The target is a universal stress protein from Actinomycetes, possibly a single domain of it, and the binder is a nanobody of 114 residues.

Target sequence: MTVVVGYVPSSSGRAAVLAGIEQARAFDVPLVVVNTDSGRGAGATDGPALVEDTHLEVLRRTLDESGVRAEVRQEPRAEPAEALLDVAAEVRARCIVIGLRPRSMVSKLLLGSTAQQVLLHATCPVVVVKAEPETA

Starting nanobody: QVQLVESGGGLVQVGGSLRLSCVVSGSDFSKYSIGWYRQAPGKRREMVADIEYDDDIDYAGSVKGRFTISRDNAKKTSYLQMNNVKPEDTGVYYCRLDAFLPYWGQGTQVTVSS

This is the structural model for those sequences.
């Protein structure tokens, strides 16, 4: 069994990775971090590789320092929810961990399309975490 | 080195308009969410608006309907259009790039006078 984390290069992705590490440690199981390159829809420039090395390097260092047995899977051009669900089925996931960004103080509990699809179709527990709000 | 530079701040009359810009260098801007925060004197920094990498937008309730956030990935720039400004909009406005570890600009002052 394996903990599966949905990763985006953001504070919510970091929260999901940290929570996934905690789950993997608690259950004494491996961790798989799924990275779907979503830059397709953002109009890629001649510089996408510059930042890719930076955030993936920090991610890998975080995983290495955690002491859990971890793997980063690159799933470029895959629909994020489909990639998470496919990896979860392949590794017989103990749980799927996903992050949500903080929403404004207006009480609007809308899930993004990836979170909705994972919750609708997952056959294992789903752990949803929020990034902490930014403070001054 | 990732750098964020805000511009467009200044003095504006109540009910007036102002447009802020944040230019980002040293990153793949298109992969990241970008947001605007503000800090009034003696207050903590607060979120004003955020636009995700997939163009999903969130506004603080106090600015919704008056402010508009946008992004131009080709220019690696975010804009905050401030309309119908109020005295409580006075403060230093910062842009923030939401990477694995966030990056902040130096800030630009906005002062709303009556």
């Amino acid at each position: 069994m394996t903990v599966v984390v949905g990763y985006v290069p953001s504070s919510s992705g970091r929260a999901a990775v940290l929570a996934g590490i905690e789950q993997a440690r608690a259950f004494d199981v491996p961790l798989v971090v799924v990275n779907t390159d979503s830059g397709r829809g953002a109009g890629a420039t001649d510089g996408p590789a510059l930042v890719e090395d930076t955030h993936l390097e920090v991610l890998r260092r975080t995983l290495d320092e955690s002491g859990v047995r971890a793997e980063v899977r690159q799933e470029p051009r895959a629909e994020p929810a489909e990639a998470l669900l496919d990896v979860a089925a392949e590794v017989r996931a103990r749980c799927i961990v996903i992050g949500l960004r903080p929403r404004s103080m207006v009480s609007k509990l809308l899930l993004g399309s990836t979170a909705q699809q994972v919750l609708l179709h997952a056959t294992c527990p789903v752990v949803v975490v929020k990034a902490e709000p930014e403070t001054a | 080195q990732v750098q964020l530079v805000e511009s467009g701040g200044g003095l504006v009359q109540v009910g007036g308009s102002l447009r802020l810009s944040c230019v980002v260098s040293g990153s793949d801007f298109s992969k990241y969410s970008i947001g605007w925060y503000r800090q009034a004197p003696g207050k903590r920094r607060e979120m004003v608006a955020d636009i995700e990498y997939d163009d999903d937008i969130d506004y603080a309730g106090s600015v919704k309907g008056r402010f508009t956030i946008s992004r131009d990935n080709a220019k690696k720039t975010s804009y905050l259009q401030m309309n119908n400004v109020k005295p409580e909009d006075t403060g230093v406005y910062y842009c923030r790039l939401d990477a694995f570890l966030p990056y902040w600009g130096q800030g630009t002052q906005v002062t709303v006078s009556s």

Numbering runs sequentially along each chain and follows no antibody scheme. All structures here are computer models, and the effects on binding are predictions from those models, not measurements.

The starting nanobody lays its CDR3 loop against the target's Ser10 and Ser11, with its own Phe100 resting on a mostly helical patch nearby. In CDR2, Asp50, Glu52 and Asp56 form salt bridges with the target's Arg101. Tyr32 of CDR1 touches the target's Pro9, while the framework meets the target's Ser104, Glu134 and Ala136.

## Mutant 1: F100N/Y103N

What happens when two CDR3 aromatics become asparagine? Phe100 packs against the target's Tyr7, Arg14, Val58 and Leu59, whereas Tyr103 has no consistent contact.

Result: The modelled interface deteriorates sharply, and no reliable pose emerges. A small polar amide probably covers this largely nonpolar patch poorly, though the second substitution may contribute.

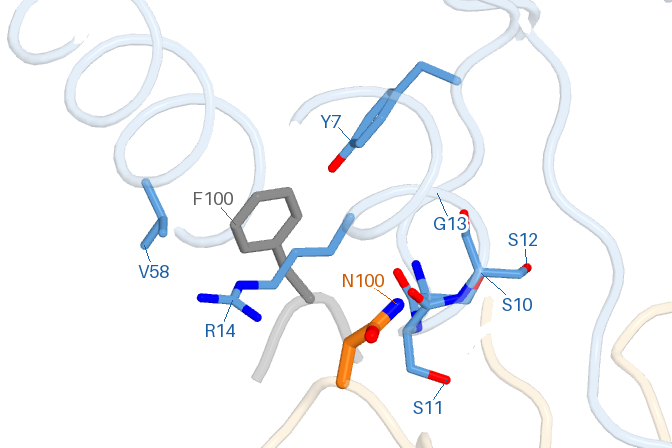
F100N laid onto the earlier pose near the target's Tyr7, Arg14 and Val58, with the old side chain gray, the new one orange and target residues blue. In every panel, a dashed line is a polar contact in that particular model; a bond that most other predictions lack is treated as absent in the text.

## Mutant 2: F100W

How does tryptophan compare with Phe100 on that same patch?

Result: The modelled interaction gets stronger, making this the best design so far. Trp100 keeps the phenylalanine's partners and also reaches the target's Val17 and Thr62. The larger ring likely buries more of the helical surface.

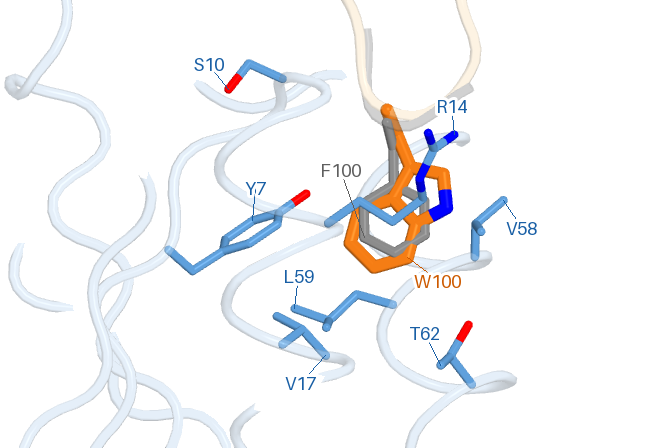
F100W among the target's Tyr7, Arg14, Val17, Val58, Leu59 and Thr62.

## Mutant 3: Y103F

Does it matter whether the binder's Tyr103, which has no steady partner on the target, carries a hydroxyl?

Result: The modelled interaction is essentially unchanged, and Tyr103 stays. Phenylalanine finds no lasting contact either, so the hydroxyl seems to contribute little.

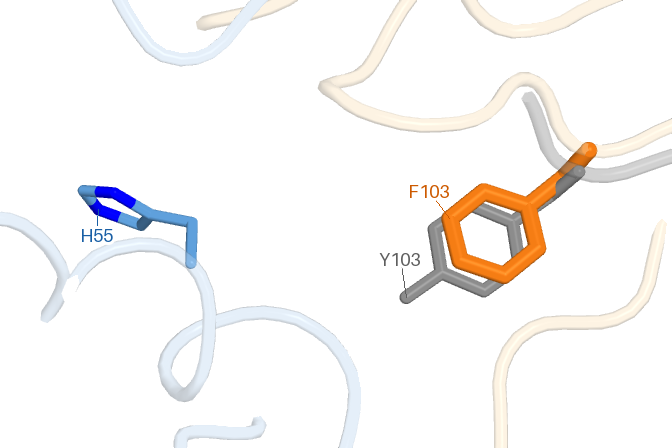
Y103F with the target's His55.

## Mutant 4: D98E/A99E/W100F

What do two glutamates and a return to Phe100 do to CDR3? Asp98 touches the target's Ser10 and hydrogen-bonds to the side chain and backbone of its Ser11. Ala99 bonds to that serine backbone to backbone, and Trp100 covers the helical patch.

Result: The modelled interaction gets much weaker, with no dependable pose. Phe100 sat well enough in the starting design, so suspicion falls on the glutamates, whose length or added charge may disturb the close fit around the serines.

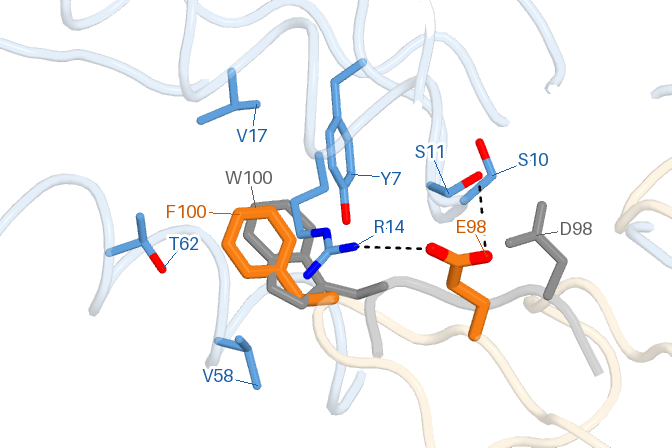
W100F and D98E near the target's Tyr7, Ser10, Ser11 and Arg14.

## Mutant 5: K31E/D58N/W100F

What follows from reversing one charge, removing another and shrinking Trp100 on its patch? Lys31 bonds through its backbone to the target's Arg40, and Asp58 hydrogen-bonds to the target's Ser104.

Result: The modelled interface deteriorates badly, leaving the nanobody's placement uncertain. Glu31 might be repelled by acidic target residues nearby, but the three effects cannot be separated.

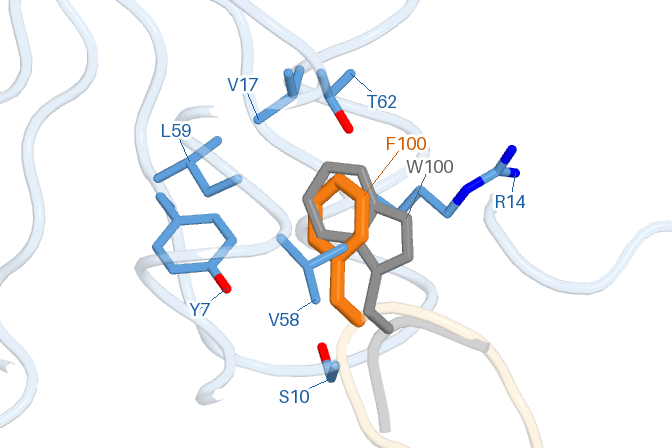
W100F beside the target's Tyr7, Arg14, Val17, Val58 and Leu59.

## Mutant 6: I57S/W100M

How does the binder respond to serine at position 57 and methionine at 100? Ile57 makes no regular target contact, while Trp100 spans the patch from the target's Tyr7 to Thr62.

Result: A far weaker modelled interaction follows, without a trustworthy pose. Flexible methionine probably cannot replace a broad, flat ring, and losing Ile57 could also unsettle the nanobody itself.

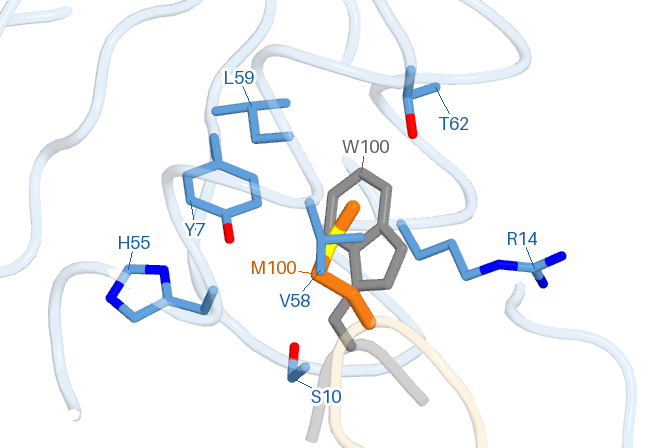
W100M near the target's Tyr7, Arg14, Val58, Leu59 and Thr62.

## Mutant 7: K31R/A99I

What do larger side chains do at positions 31 and 99? So far Lys31 and Ala99 bond only through their backbones, to the target's Arg40 and Ser11 respectively.

Result: The modelled interface improves, and both substitutions join Trp100 in the best design so far. In a shifted pose, Arg31 forms salt bridges with the target's Asp37 and Asp53 and touches its Gly39. Ile99 meets the target's Thr54 and His55, and its backbone bond moves to Ser10. The binder's Asp28 gains hydrogen bonds to Thr54, though it now lies near the like-charged Asp53, and its Asp58 loses a bond to Ser104. Charge pairing and added nonpolar contact could both explain the gain.

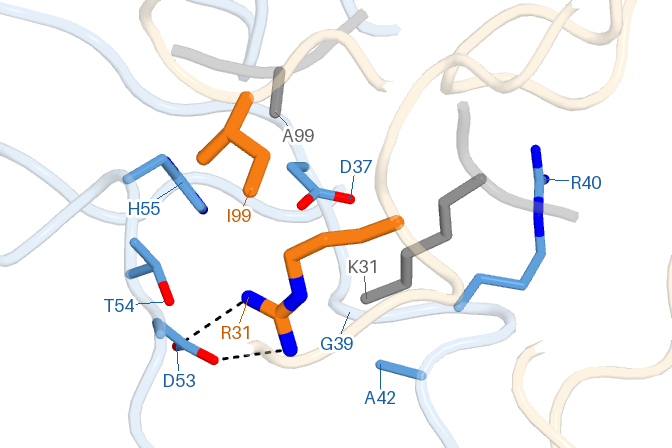
K31R and A99I with the target's Asp37, Gly39, Asp53, Thr54 and His55.

## Mutant 8: P102T

What is the effect of threonine in place of Pro102, which lies against the target's Glu134?

Result: The modelled interaction gets much weaker. Thr102 only grazes the target's Ser11 and Glu134, and the pose moves, breaking the bonds between the binder's Asp28 and the target's Thr54. With these neighbours, proline may help hold CDR3 in shape.

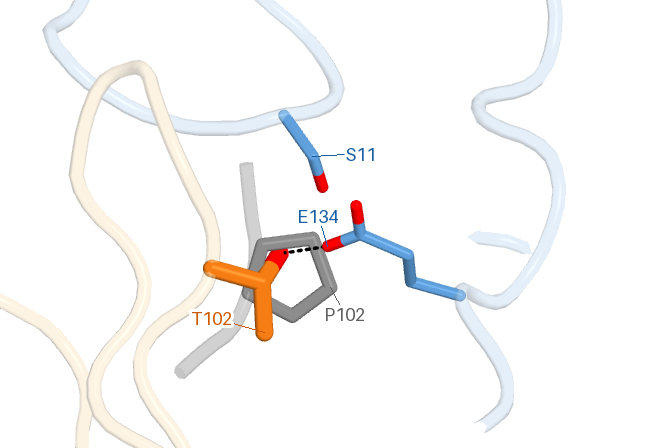
P102T with the target's Ser11 and Glu134.

## Mutant 9: E52L/Y53T/D56Y

How does CDR2 fare with two fewer acids and a smaller residue at 53? Glu52 lies against the target's Arg101, Tyr53 against its Val8 and Pro9, and Asp56 forms salt bridges with its Arg101 and Arg103.

Result: The modelled interface deteriorates heavily. Leu52 scarcely reaches Arg101, Thr53 and Tyr56 have no stable partners, and the shifted binder loses contacts with the target's Thr54. Lost charge pairing and lost ring packing are both plausible causes.

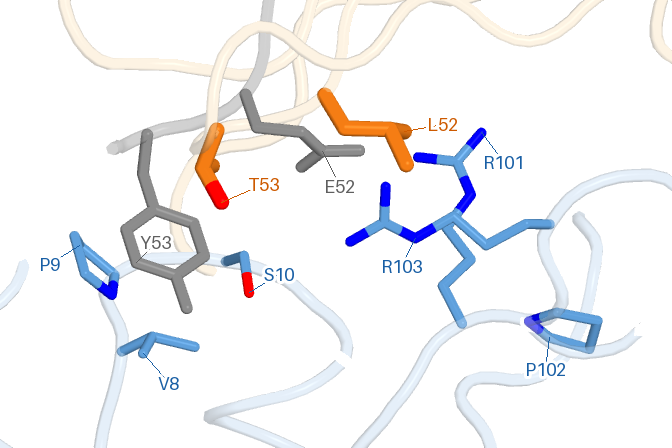
Y53T and E52L near the target's Val8, Pro9, Arg101 and Arg103.

## Mutant 10: R31S/D98E/W100F

What if two side chains shrink while Asp98 lengthens? Arg31 pairs with the target's Asp37 and Asp53, Asp98 holds its Ser10 and Ser11, and Trp100 covers the helical patch.

Result: No convincing pose is found, and the modelled interaction is far weaker. Serine cannot form arginine's salt bridges, and glutamate may overshoot the target's Ser11, but neither is tested alone.

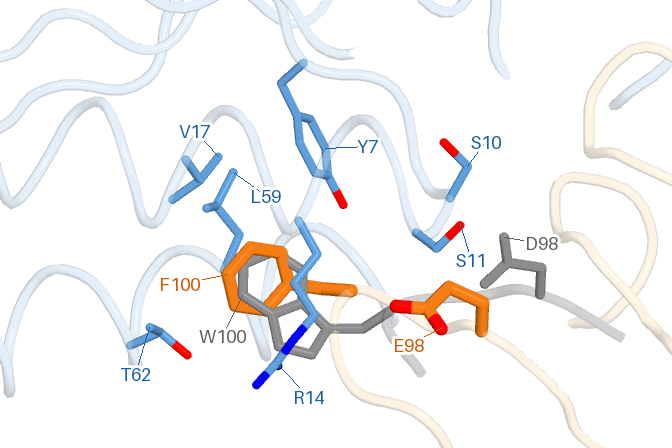
W100F and D98E by the target's Tyr7, Ser10, Ser11 and Arg14.

## Mutant 11: D55Q/I99L

What comes of neutralizing Asp55 and exchanging Ile99 for its isomer? Asp55 has no consistent partner, while Ile99 touches the target's Thr54 and His55 and bonds to its Ser10 backbone.

Result: The modelled interaction gets weaker. Gln55 also lacks a partner. Leu99 keeps the target's His55 but loses Thr54, and its backbone bond moves to Ser11. The binder's Asp28 also leaves Thr54 as the pose shifts, suggesting that side-chain branching at 99 affects how the binder sits.

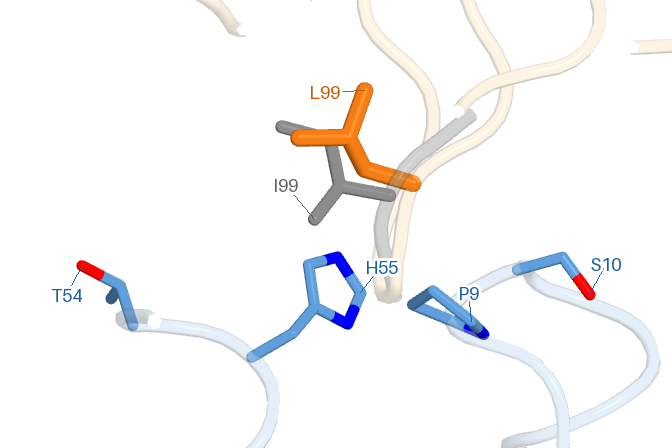
I99L with the target's Pro9, Ser10, Thr54 and His55.

## Mutant 12: D98R

What does charge reversal do at Asp98, the hydrogen-bonding partner of the target's Ser11?

Result: The modelled interface deteriorates severely and has no settled pose. A short carboxylate can accept hydrogen bonds from both a serine hydroxyl and a backbone amide. Arginine is a long donor, probably unable to do that job, and may also be repelled by the target's Arg14.

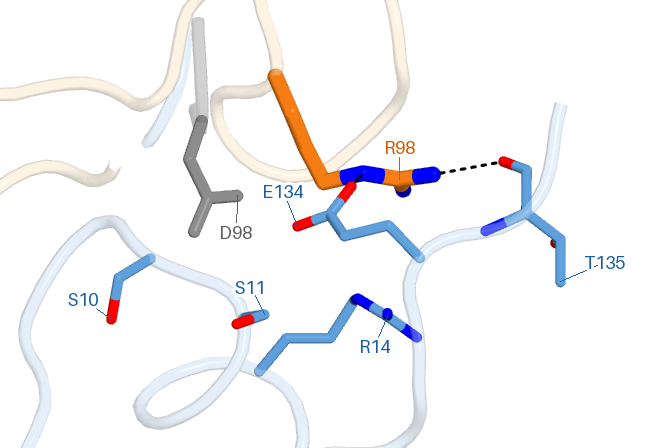
D98R near the target's Ser10, Ser11, Arg14 and Glu134.

## Mutant 13: Y53L/W100V

How do aliphatic residues compare with two aromatic ones? Tyr53 rests on the target's Val8 and Pro9, and Trp100 on the helical patch.

Result: The modelled interaction becomes much weaker, and the binder cannot be placed with confidence. Both replacements are hydrophobic, so size and flatness seem to matter at one or both sites.

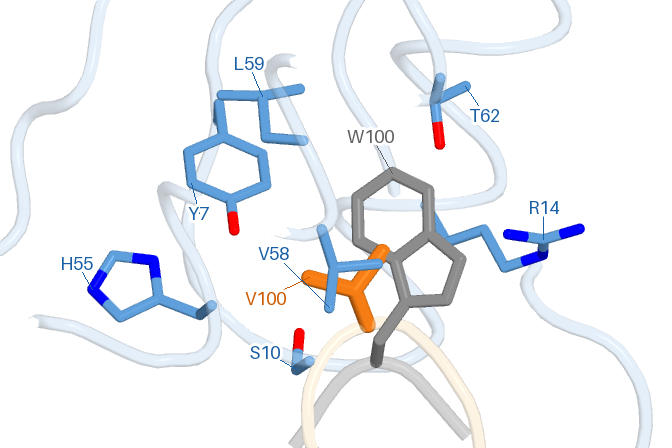
W100V near the target's Tyr7, Arg14, Val58, Leu59 and Thr62.

## Mutant 14: F29Y/L101Y/P102T

What happens when Thr102 arrives together with two tyrosines? Phe29 has no steady target contact, Leu101 touches the target's Arg14, and Pro102 its Glu134.

Result: The modelled interface improves, and all three substitutions enter the best design so far. Tyr29 packs against the target's Thr54 and His55, and Tyr101 stays on its Arg14. Thr102 hydrogen-bonds to the target's Ser11 while touching Glu134. As the pose shifts, the binder's Arg31 gives up the target's Asp53 for Pro9 and the Arg40 backbone, its Asp55 reaches Gly41, and its Asp28 moves away from the like-charged Asp53.

P102T alone was strongly unfavorable, so the tyrosines appear either to offset its cost or to support a pose in which threonine is useful.

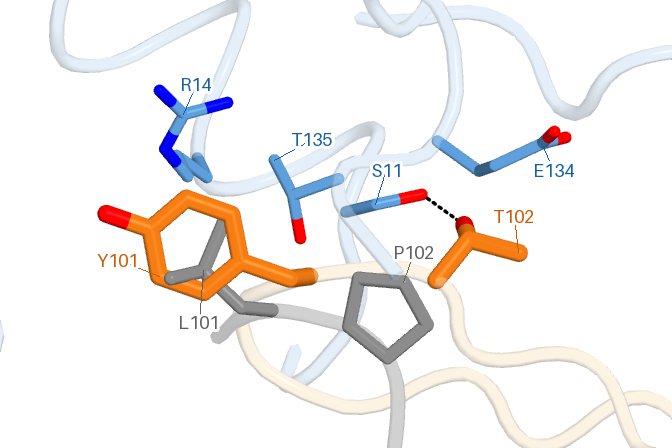
L101Y and P102T with the target's Ser11, Arg14 and Glu134.

## Mutant 15: Y29S/D54Y

What if a tyrosine leaves CDR1 and another appears in CDR2? Tyr29 lies on the target's Thr54 and His55, while Asp54 just brushes its Arg40 and Gly41.

Result: A large deterioration of the modelled interface follows. Tyr54 reaches the target's Val8 and Pro80 and hydrogen-bonds to its Thr36, but Ser29 only skims Pro9. The binder's Arg31 loses the target's Pro9, Gly39 and Arg40 in the shifted pose. The new contacts apparently cannot repay what CDR1 gives up.

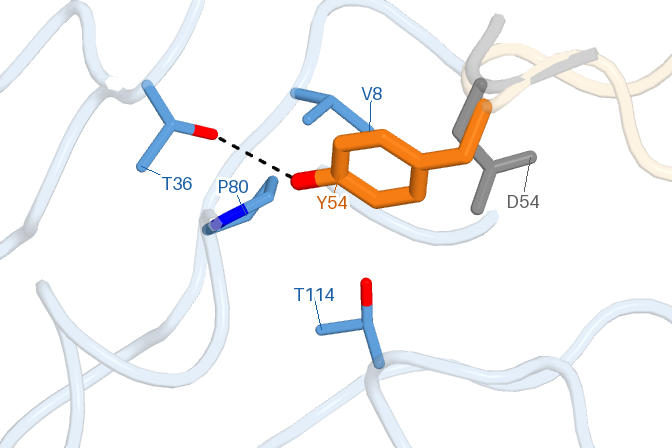
D54Y near the target's Val8, Thr36 and Pro80, with the old binder laid onto the new pose.

## Mutant 16: S30Y/E52D/D55Y

What do two added rings and a shorter acid bring? Ser30 lightly touches the target's Asp53, and Glu52 pairs with its Arg101. Asp55 lies on the target's Gly41 and Ala42, bonding to the latter's backbone.

Result: The modelled interaction gets far weaker. Asp52 keeps the salt bridge, but Tyr55 packs without the hydrogen bond and Tyr30 hardly meets the target. Despite some gains elsewhere, the shift pulls the binder's Tyr29 off the target's Thr54 and His55. The added bulk may be displacing CDR1.

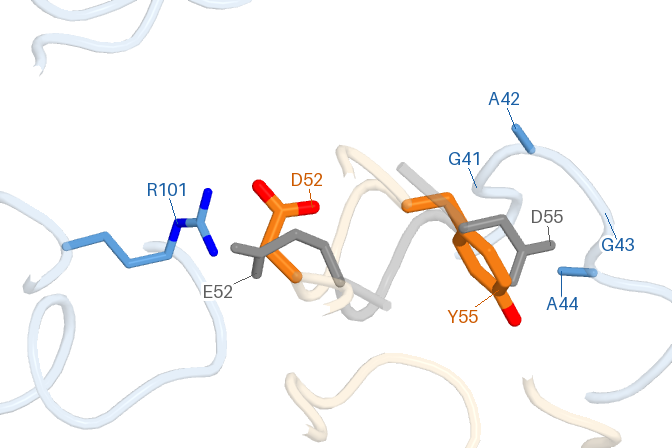
D55Y and E52D with the target's Gly41, Ala42 and Arg101.

## Mutant 17: R31L

How does leucine compare with Arg31? The arginine touches the target's Pro9 and Gly39, pairs with its Asp37 and hydrogen-bonds to its Arg40 backbone.

Result: The modelled interface deteriorates greatly. Leu31 holds no lasting contact, and the pose shifts, separating the binder's Tyr29, Tyr53 and Asp55 from the target's His55, Asp37 and Gly41 respectively. Arginine's reach and charge likely help position both CDR1 and CDR2.

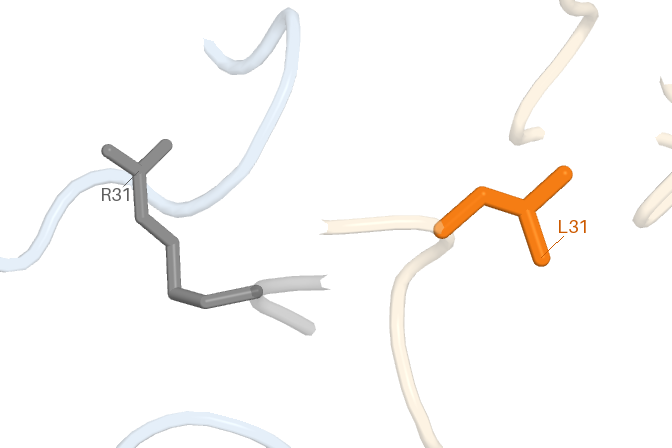
R31L, with the old binder laid onto the new pose and no target residue near enough to draw.

## What this target wants

The best design overall is mutant 14, carrying F29Y/K31R/A99I/F100W/L101Y/P102T. Its modelled interaction is far stronger than that of the starting design, although the predicted interface is only moderately confident.

Final sequence: QVQLVESGGGLVQVGGSLRLSCVVSGSDYSRYSIGWYRQAPGKRREMVADIEYDDDIDYAGSVKGRFTISRDNAKKTSYLQMNNVKPEDTGVYYCRLDIWYTYWGQGTQVTVSS

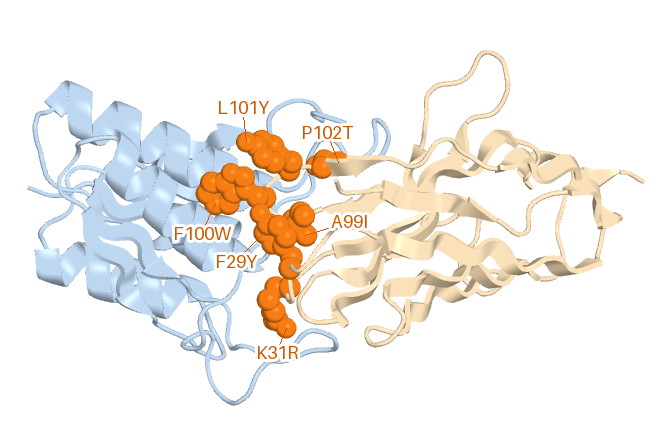
The whole final complex, with the target pale blue, the binder pale orange and side chains that differ from the start as orange spheres.

The predictions favor a large aromatic at binder position 100, with tryptophan the best of those tried against the target's Tyr7, Arg14, Val58, Leu59 and Thr62. They also favor a short acid at 98 for the target's Ser11 and arginine at 31 for its Asp37 loop. Single substitutions support each of these choices.

Combined substitutions give less certain support to Tyr29 against the target's Thr54 and His55, Tyr53 against its Val8 and Pro9, Tyr101 against its Arg14, isoleucine at 99, and CDR2 acids facing its Arg101 and Arg103. Thr102 is favored only alongside the two new tyrosines, while position 103 tolerates phenylalanine or tyrosine.

The models argue against small or nonaromatic residues at 100, longer or positive ones at 98, and removing the positive charge at 31. Mutants adding tyrosine at 30, 54, 55 or 56 also fare poorly, though always with other changes. A new contact is worth weighing against those it displaces when the whole binder moves.